Nanobody designs against an SCP domain protein from Gaeumannomyces tritici

The target is an SCP domain-containing protein, or possibly one domain of it, from the fungus Gaeumannomyces tritici.

Target sequence: MHLPSLAVTLALLAGAAQALTPDQQKALDAHNQARKDPTLKQKRGDLSWDAGLEADAAAYARVLASKDGNLEHAKDRNDAGENLYMSFGGPGGNLFLDASNAFIGEKKLYVPACPPISMNNPAEQQAFMGYGHYTQCVWPSTSKVGMASAVSKSGKHYVVARYRPSGNMMGQSAC

Starting nanobody (VHH): QVQLQESGGGLVQPGGSLRLSCAASGTDFEFPYMGWYRQAPGKERELVASITISGFQLYAESVEGRFTISRDNVKNTLYLQMNSLKPEDTAMYYCRDNVSKSWGQGTQVTVSS

The target's site combines a loop (N70, L71, H73), a strand (L84 to M86) and helical stretches spanning A102 to L109 and P122 to H133. The binder, numbered sequentially along its chain, meets it mainly through CDR2, with help from Y33 in CDR1, V99 in CDR3 and framework Y37. All structures and effects on binding here are computed, not measured.

1. The binder with Y33T, F56M, L58S and V99D is a weaker predicted hit than the running best, the starting nanobody. The original side chains all pack against the target, and Y33, F56 and L58 converge on its M129. Trading hydrophobic bulk for small polar groups may be the cost, but the variant has no reliable pose and no single change can be blamed.

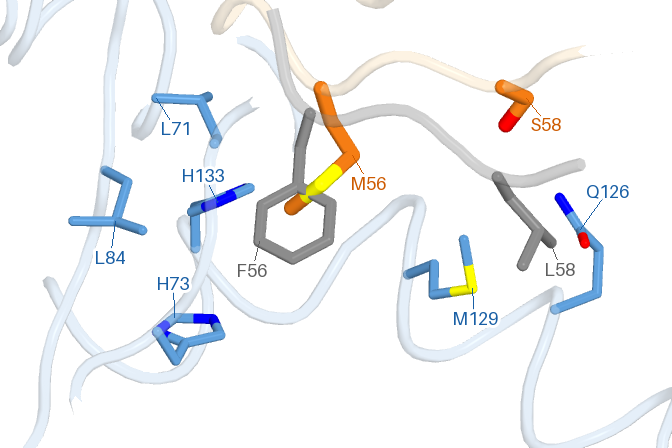
F56M and L58S near target L71, H73, Q126 and M129, with old side chains gray, new ones orange and target residues blue. The close-ups each come from a single predicted structure, whose polar contacts are dashed; only those that persist from model to model count as bonds in the text.

2. The S54K variant is predicted to lose much of its affinity. In CDR2, S54 rests on target Y85 and forms a backbone-to-backbone hydrogen bond with M86. The model cannot place the variant with confidence; a long, charged lysine probably fits poorly so close to the strand.

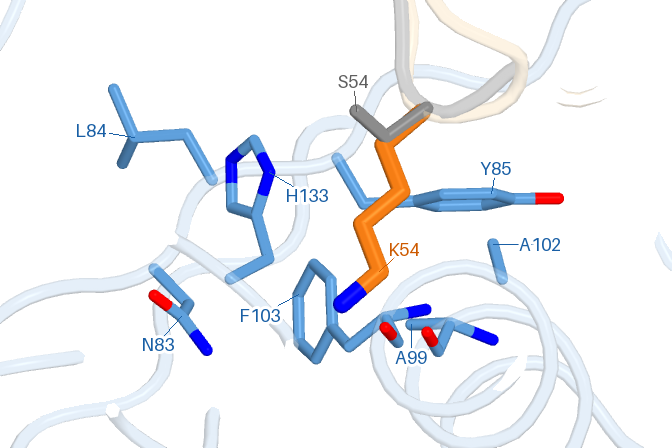
S54K laid onto the earlier pose, near target L84, Y85, F103 and H133.

3. The binder with L58I and Y59E, both in CDR2, should bind far less avidly than the running best. L58 lies against target Q126 and M129, while Y59 only grazes N70. Either the altered branching or the added charge could be responsible, and no dependable pose emerges to separate them.

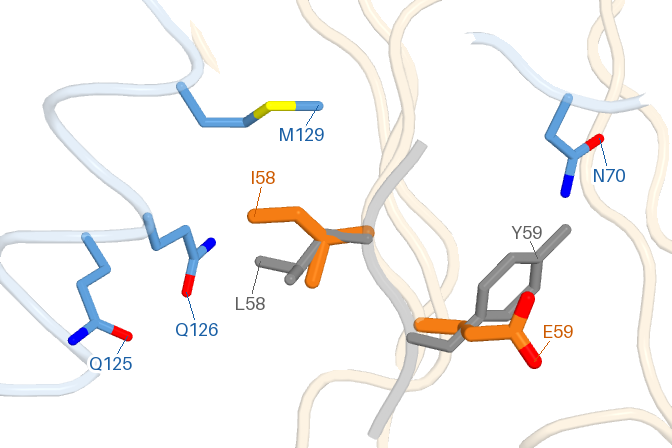
L58I and Y59E near target N70, Q126 and M129.

4. The binder with F31Q is a weaker predicted hit than the running best. F31 has no consistent contact with the target and the variant's placement is uncertain, so contacts do not explain the loss. The ring may help shape CDR1.

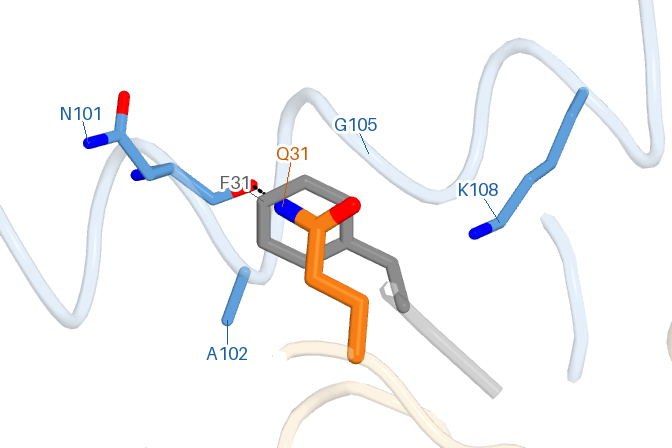
F31Q near target N101, A102, G105 and K108.

5. The E30T, Y33F, I51N and S54L variant loses predicted affinity. E30 and I51 have little or no contact with the target. Y33F removes the hydroxyl from a residue that hydrogen-bonds to the target's Q126 backbone, and S54L adds bulk beside the strand. Either might matter, but the pose is unresolved.

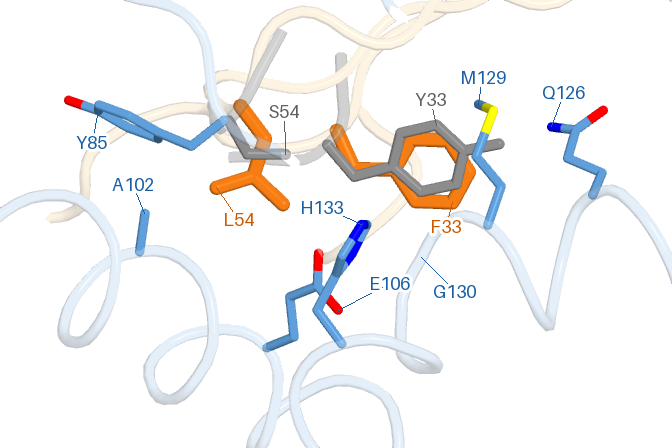
S54L and Y33F near target Y85, A102, Q126 and M129.

6. The binder with E30L and F31Y should bind less avidly than the running best. E30 only brushes target K108, though leucine forfeits any attraction to that charge. With F31 making no lasting contact and no trustworthy new pose, the cause stays open.

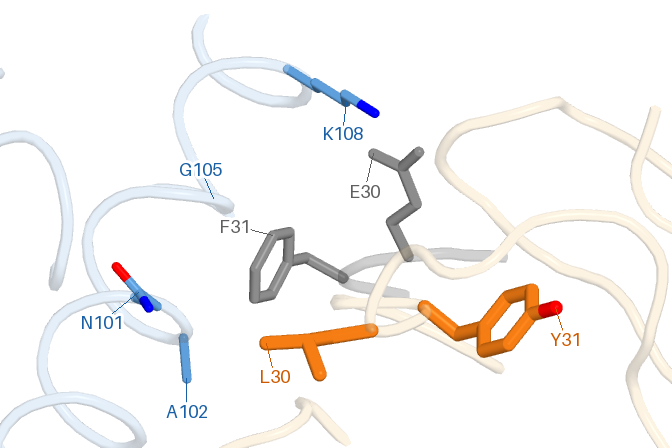
E30L and F31Y near target A102, G105 and K108.

7. The binder with F31L and T52P is a much weaker predicted hit than the running best. T52 sits against target M129, and proline there could distort CDR2. The variant has no settled pose, however, and replacing F31 may also contribute.

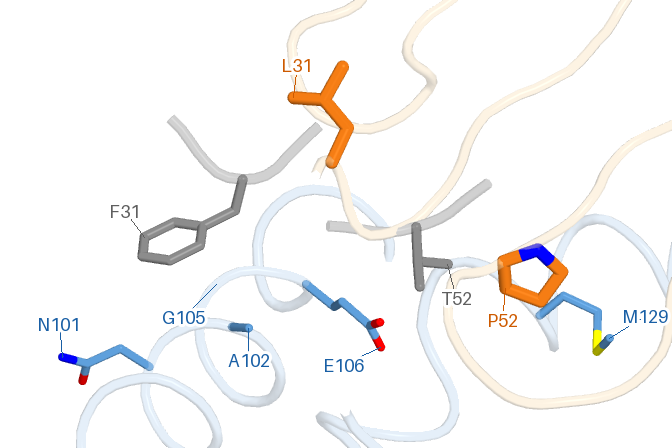
T52P and F31L near target A102, E106 and M129.

8. The G55A and F56D variant gains a great deal of predicted affinity and becomes the running best. G55 only skims target L71, whereas A55 packs against M86. F56 covers target L71, H73, M129 and H133; D56 gives up the loop contacts, keeps the helical ones and hydrogen-bonds to H133. A methyl suits methionine and a carboxylate suits histidine, so both changes may help, and both carry forward.

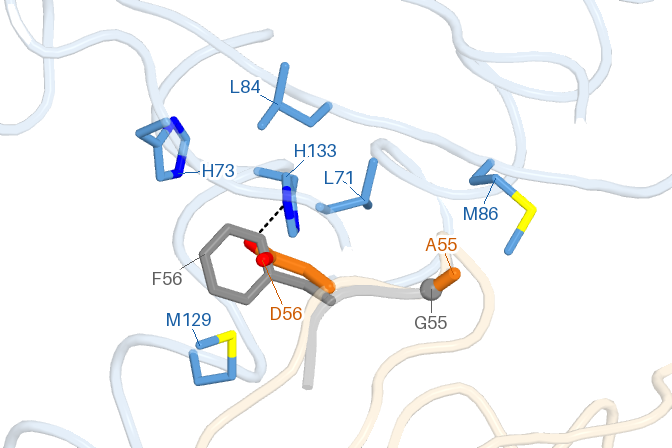
F56D and G55A near target L71, M86, M129 and H133.

9. The binder with I53L should bind more avidly than the running best, and replaces it. Both isomers pack on target A102, so the contacts do not account for the gain. Leucine branches farther from the backbone and may sit more comfortably in CDR2.

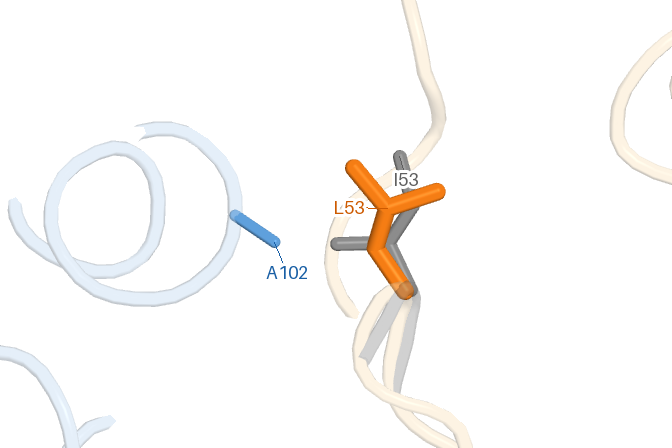
I53L beside target A102.

10. The binder with L53I, S54N, D56P and Y59F is a much weaker predicted hit than the running best. It reverses the favorable leucine, enlarges S54, which now touches target F103 as well as Y85, and removes the side chain that bonds to H133. Y59 is peripheral. Without a credible pose, these costs cannot be ranked.

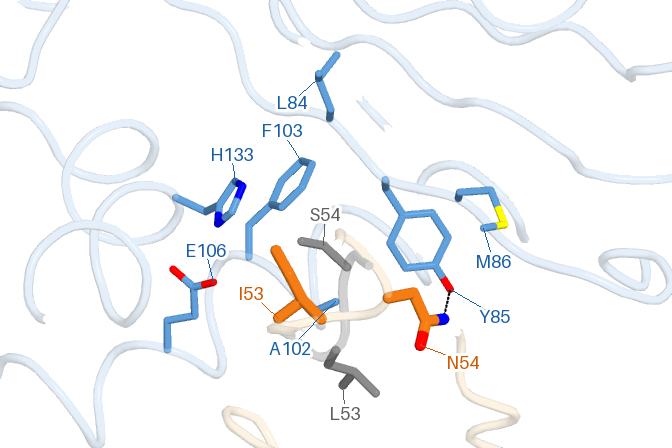
S54N and L53I near target Y85, M86, A102 and F103.

11. The Y33H, S50R, L53G and D56N variant suffers a large predicted loss of affinity. Glycine removes the side chain that covers target A102, and arginine puts bulk and charge where S50 just reaches M129. The other changes alter hydrogen-bonding partners of target Q126 and H133. The binder's position is uncertain, so each explanation is tentative.

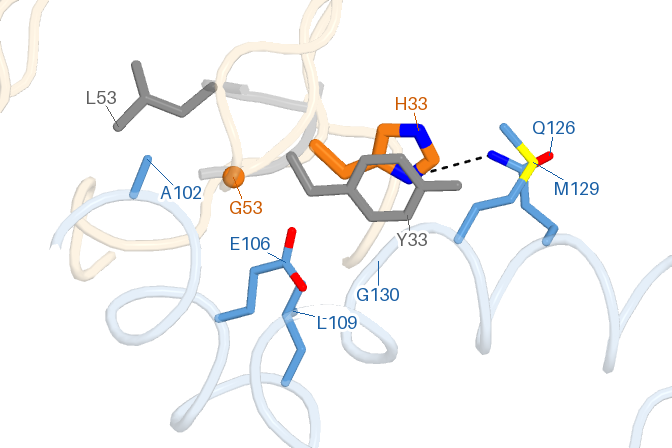
Y33H and L53G near target A102, L109, Q126 and M129.

12. The binder with P32S and D56T should bind less avidly than the running best. T56 still touches target M129 but loses both the packing and the hydrogen bond with H133. Position 32 goes from grazing target G105 and K108 to grazing only K108. Elsewhere, binder E30 gains a salt bridge to K108 and Y33 stops packing on Q126. Losing H133 is a plausible cause, though P32S may share the blame.

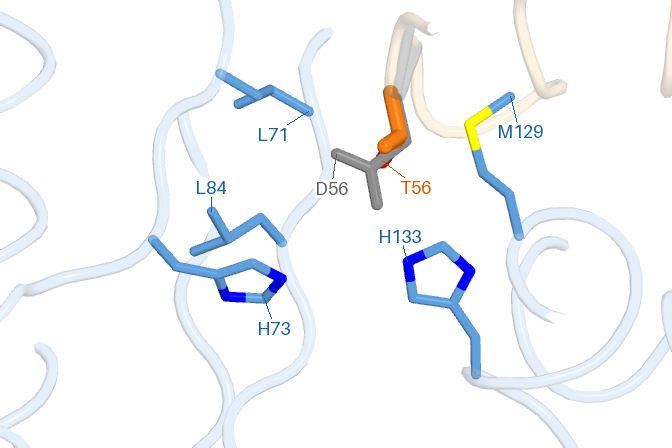
D56T near target L71, M129 and H133.

13. The binder with Y33L, D56M, L58K and N98Y is a stronger predicted hit than the running best, and all four changes carry forward. L33 keeps target L109, M129 and G130 but lets go of Q126. Y98 in CDR3 packs on L109 and Q126, which N98 hardly reaches, and hydrogen-bonds to Q126. K58 also bonds to Q126 while retaining leucine's contact with M129. M56 trades M129 and the H133 hydrogen bond for packing on L71, L84 and H133. Binder S50 now bonds to Q126 and packs on M129, and S54 bonds to the L84 backbone, while framework Y37 and L47 lose Q126. New polar partners for Q126 and hydrophobic cover for the target's leucines may together explain the gain.

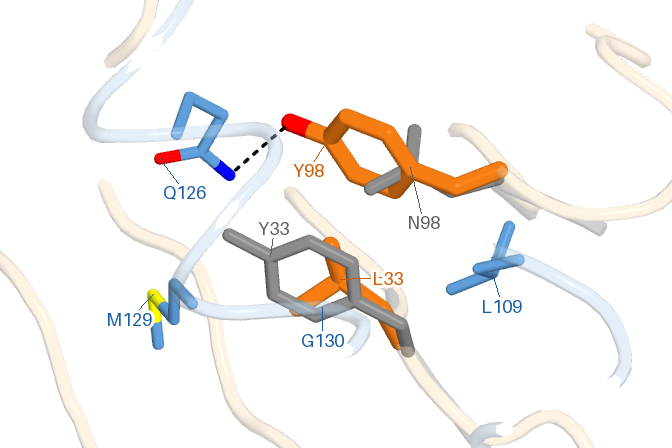
Y33L and N98Y near target L109, Q126, M129 and G130.

14. The T52S and S54Y variant is expected to lose affinity sharply. T52S removes a methyl from a residue touching target M129, and S54Y puts a large ring where serine nestles against L84, Y85 and F103. Crowding is a reasonable suspicion, but there is no firm pose to show it.

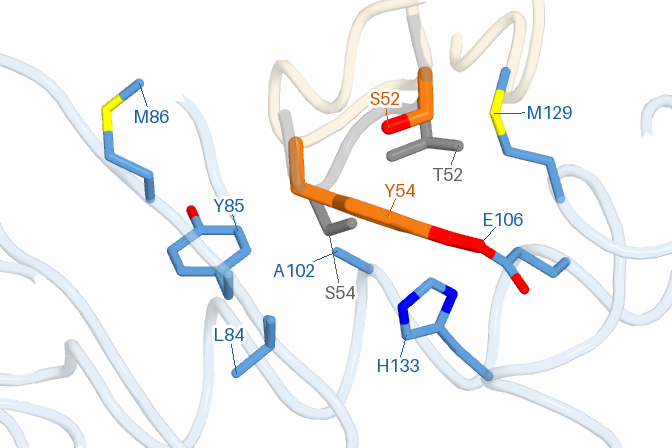
S54Y and T52S near target L84, Y85, M86 and M129.

15. The binder with S54Q should bind far less avidly than the running best. Q54 keeps target Y85, F103 and the M86 backbone bond, adds packing on A102 and H133, and hydrogen-bonds to E106 and the A102 backbone. However, the bond to the L84 backbone disappears, as does binder D28's salt bridge with target K108. The extra contacts do not compensate, which suggests that serine's compact fit matters more.

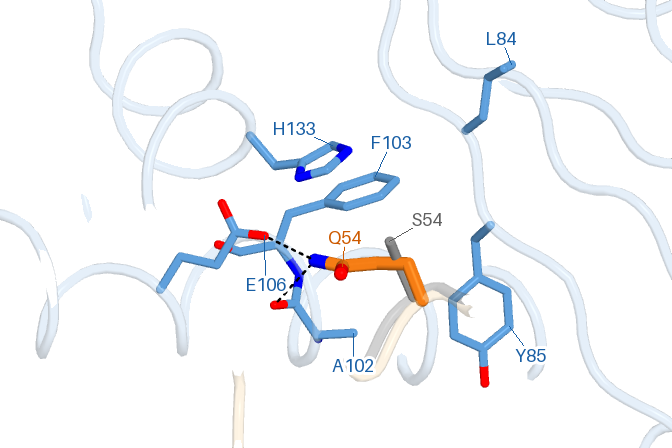
S54Q near target L84, Y85, A102, F103, E106 and H133.

16. The binder with L33V, M56F, Q57G and Y98H is a much weaker predicted hit than the running best. Positions 33 and 98 shrink beside target L109, a rigid ring replaces the flexible methionine by L71 and L84, and glycine deletes the side chain that bonds to N70. No convincing pose remains to tell these effects apart.

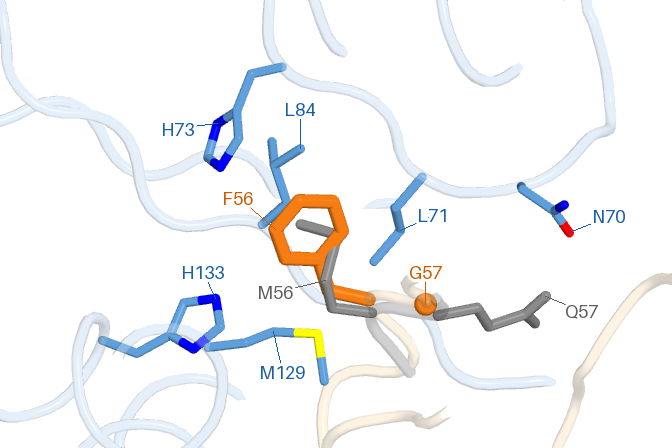
M56F and Q57G near target N70, L71, L84 and H133.

The best overall is design 13, which carries Y33L, I53L, G55A, F56M, L58K and N98Y. It has a confidently modelled interface and is predicted to bind far better than the start.

Final sequence: QVQLQESGGGLVQPGGSLRLSCAASGTDFEFPLMGWYRQAPGKERELVASITLSAMQKYAESVEGRFTISRDNVKNTLYLQMNSLKPEDTAMYYCRDYVSKSWGQGTQVTVSS

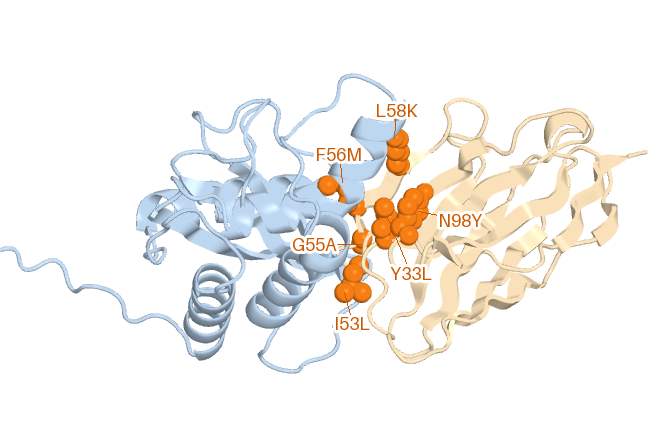
The final complex, with the target pale blue, the binder pale orange and side chains that differ from the start as orange spheres.

The predictions favor a CDR2 that fits closely against the target's strand. Keep serine at binder position 54, where every design with a larger residue fares worse. Leucine is preferred to isoleucine at 53, against target A102, and alanine at 55 covers M86. Position 56 reaches target H133 in all the improved designs, either as a hydrogen-bonding aspartate or as a methionine that also packs on L71 and L84.

On the helices, the best design covers target L109 and M129 with binder L33, T52 and V99, and offers Q126 hydrogen bonds from S50, K58 and Y98. At the edges, binder Q57 bonds to N70 and D28 pairs with K108. Most of these preferences come from grouped changes or retained residues, so they are less certain than those at 53 and 54. The predictions argue against bulk at 54 and against replacing F31 and, more tentatively, against prolines in CDR2 or stripping side chains from the hydrophobic contacts.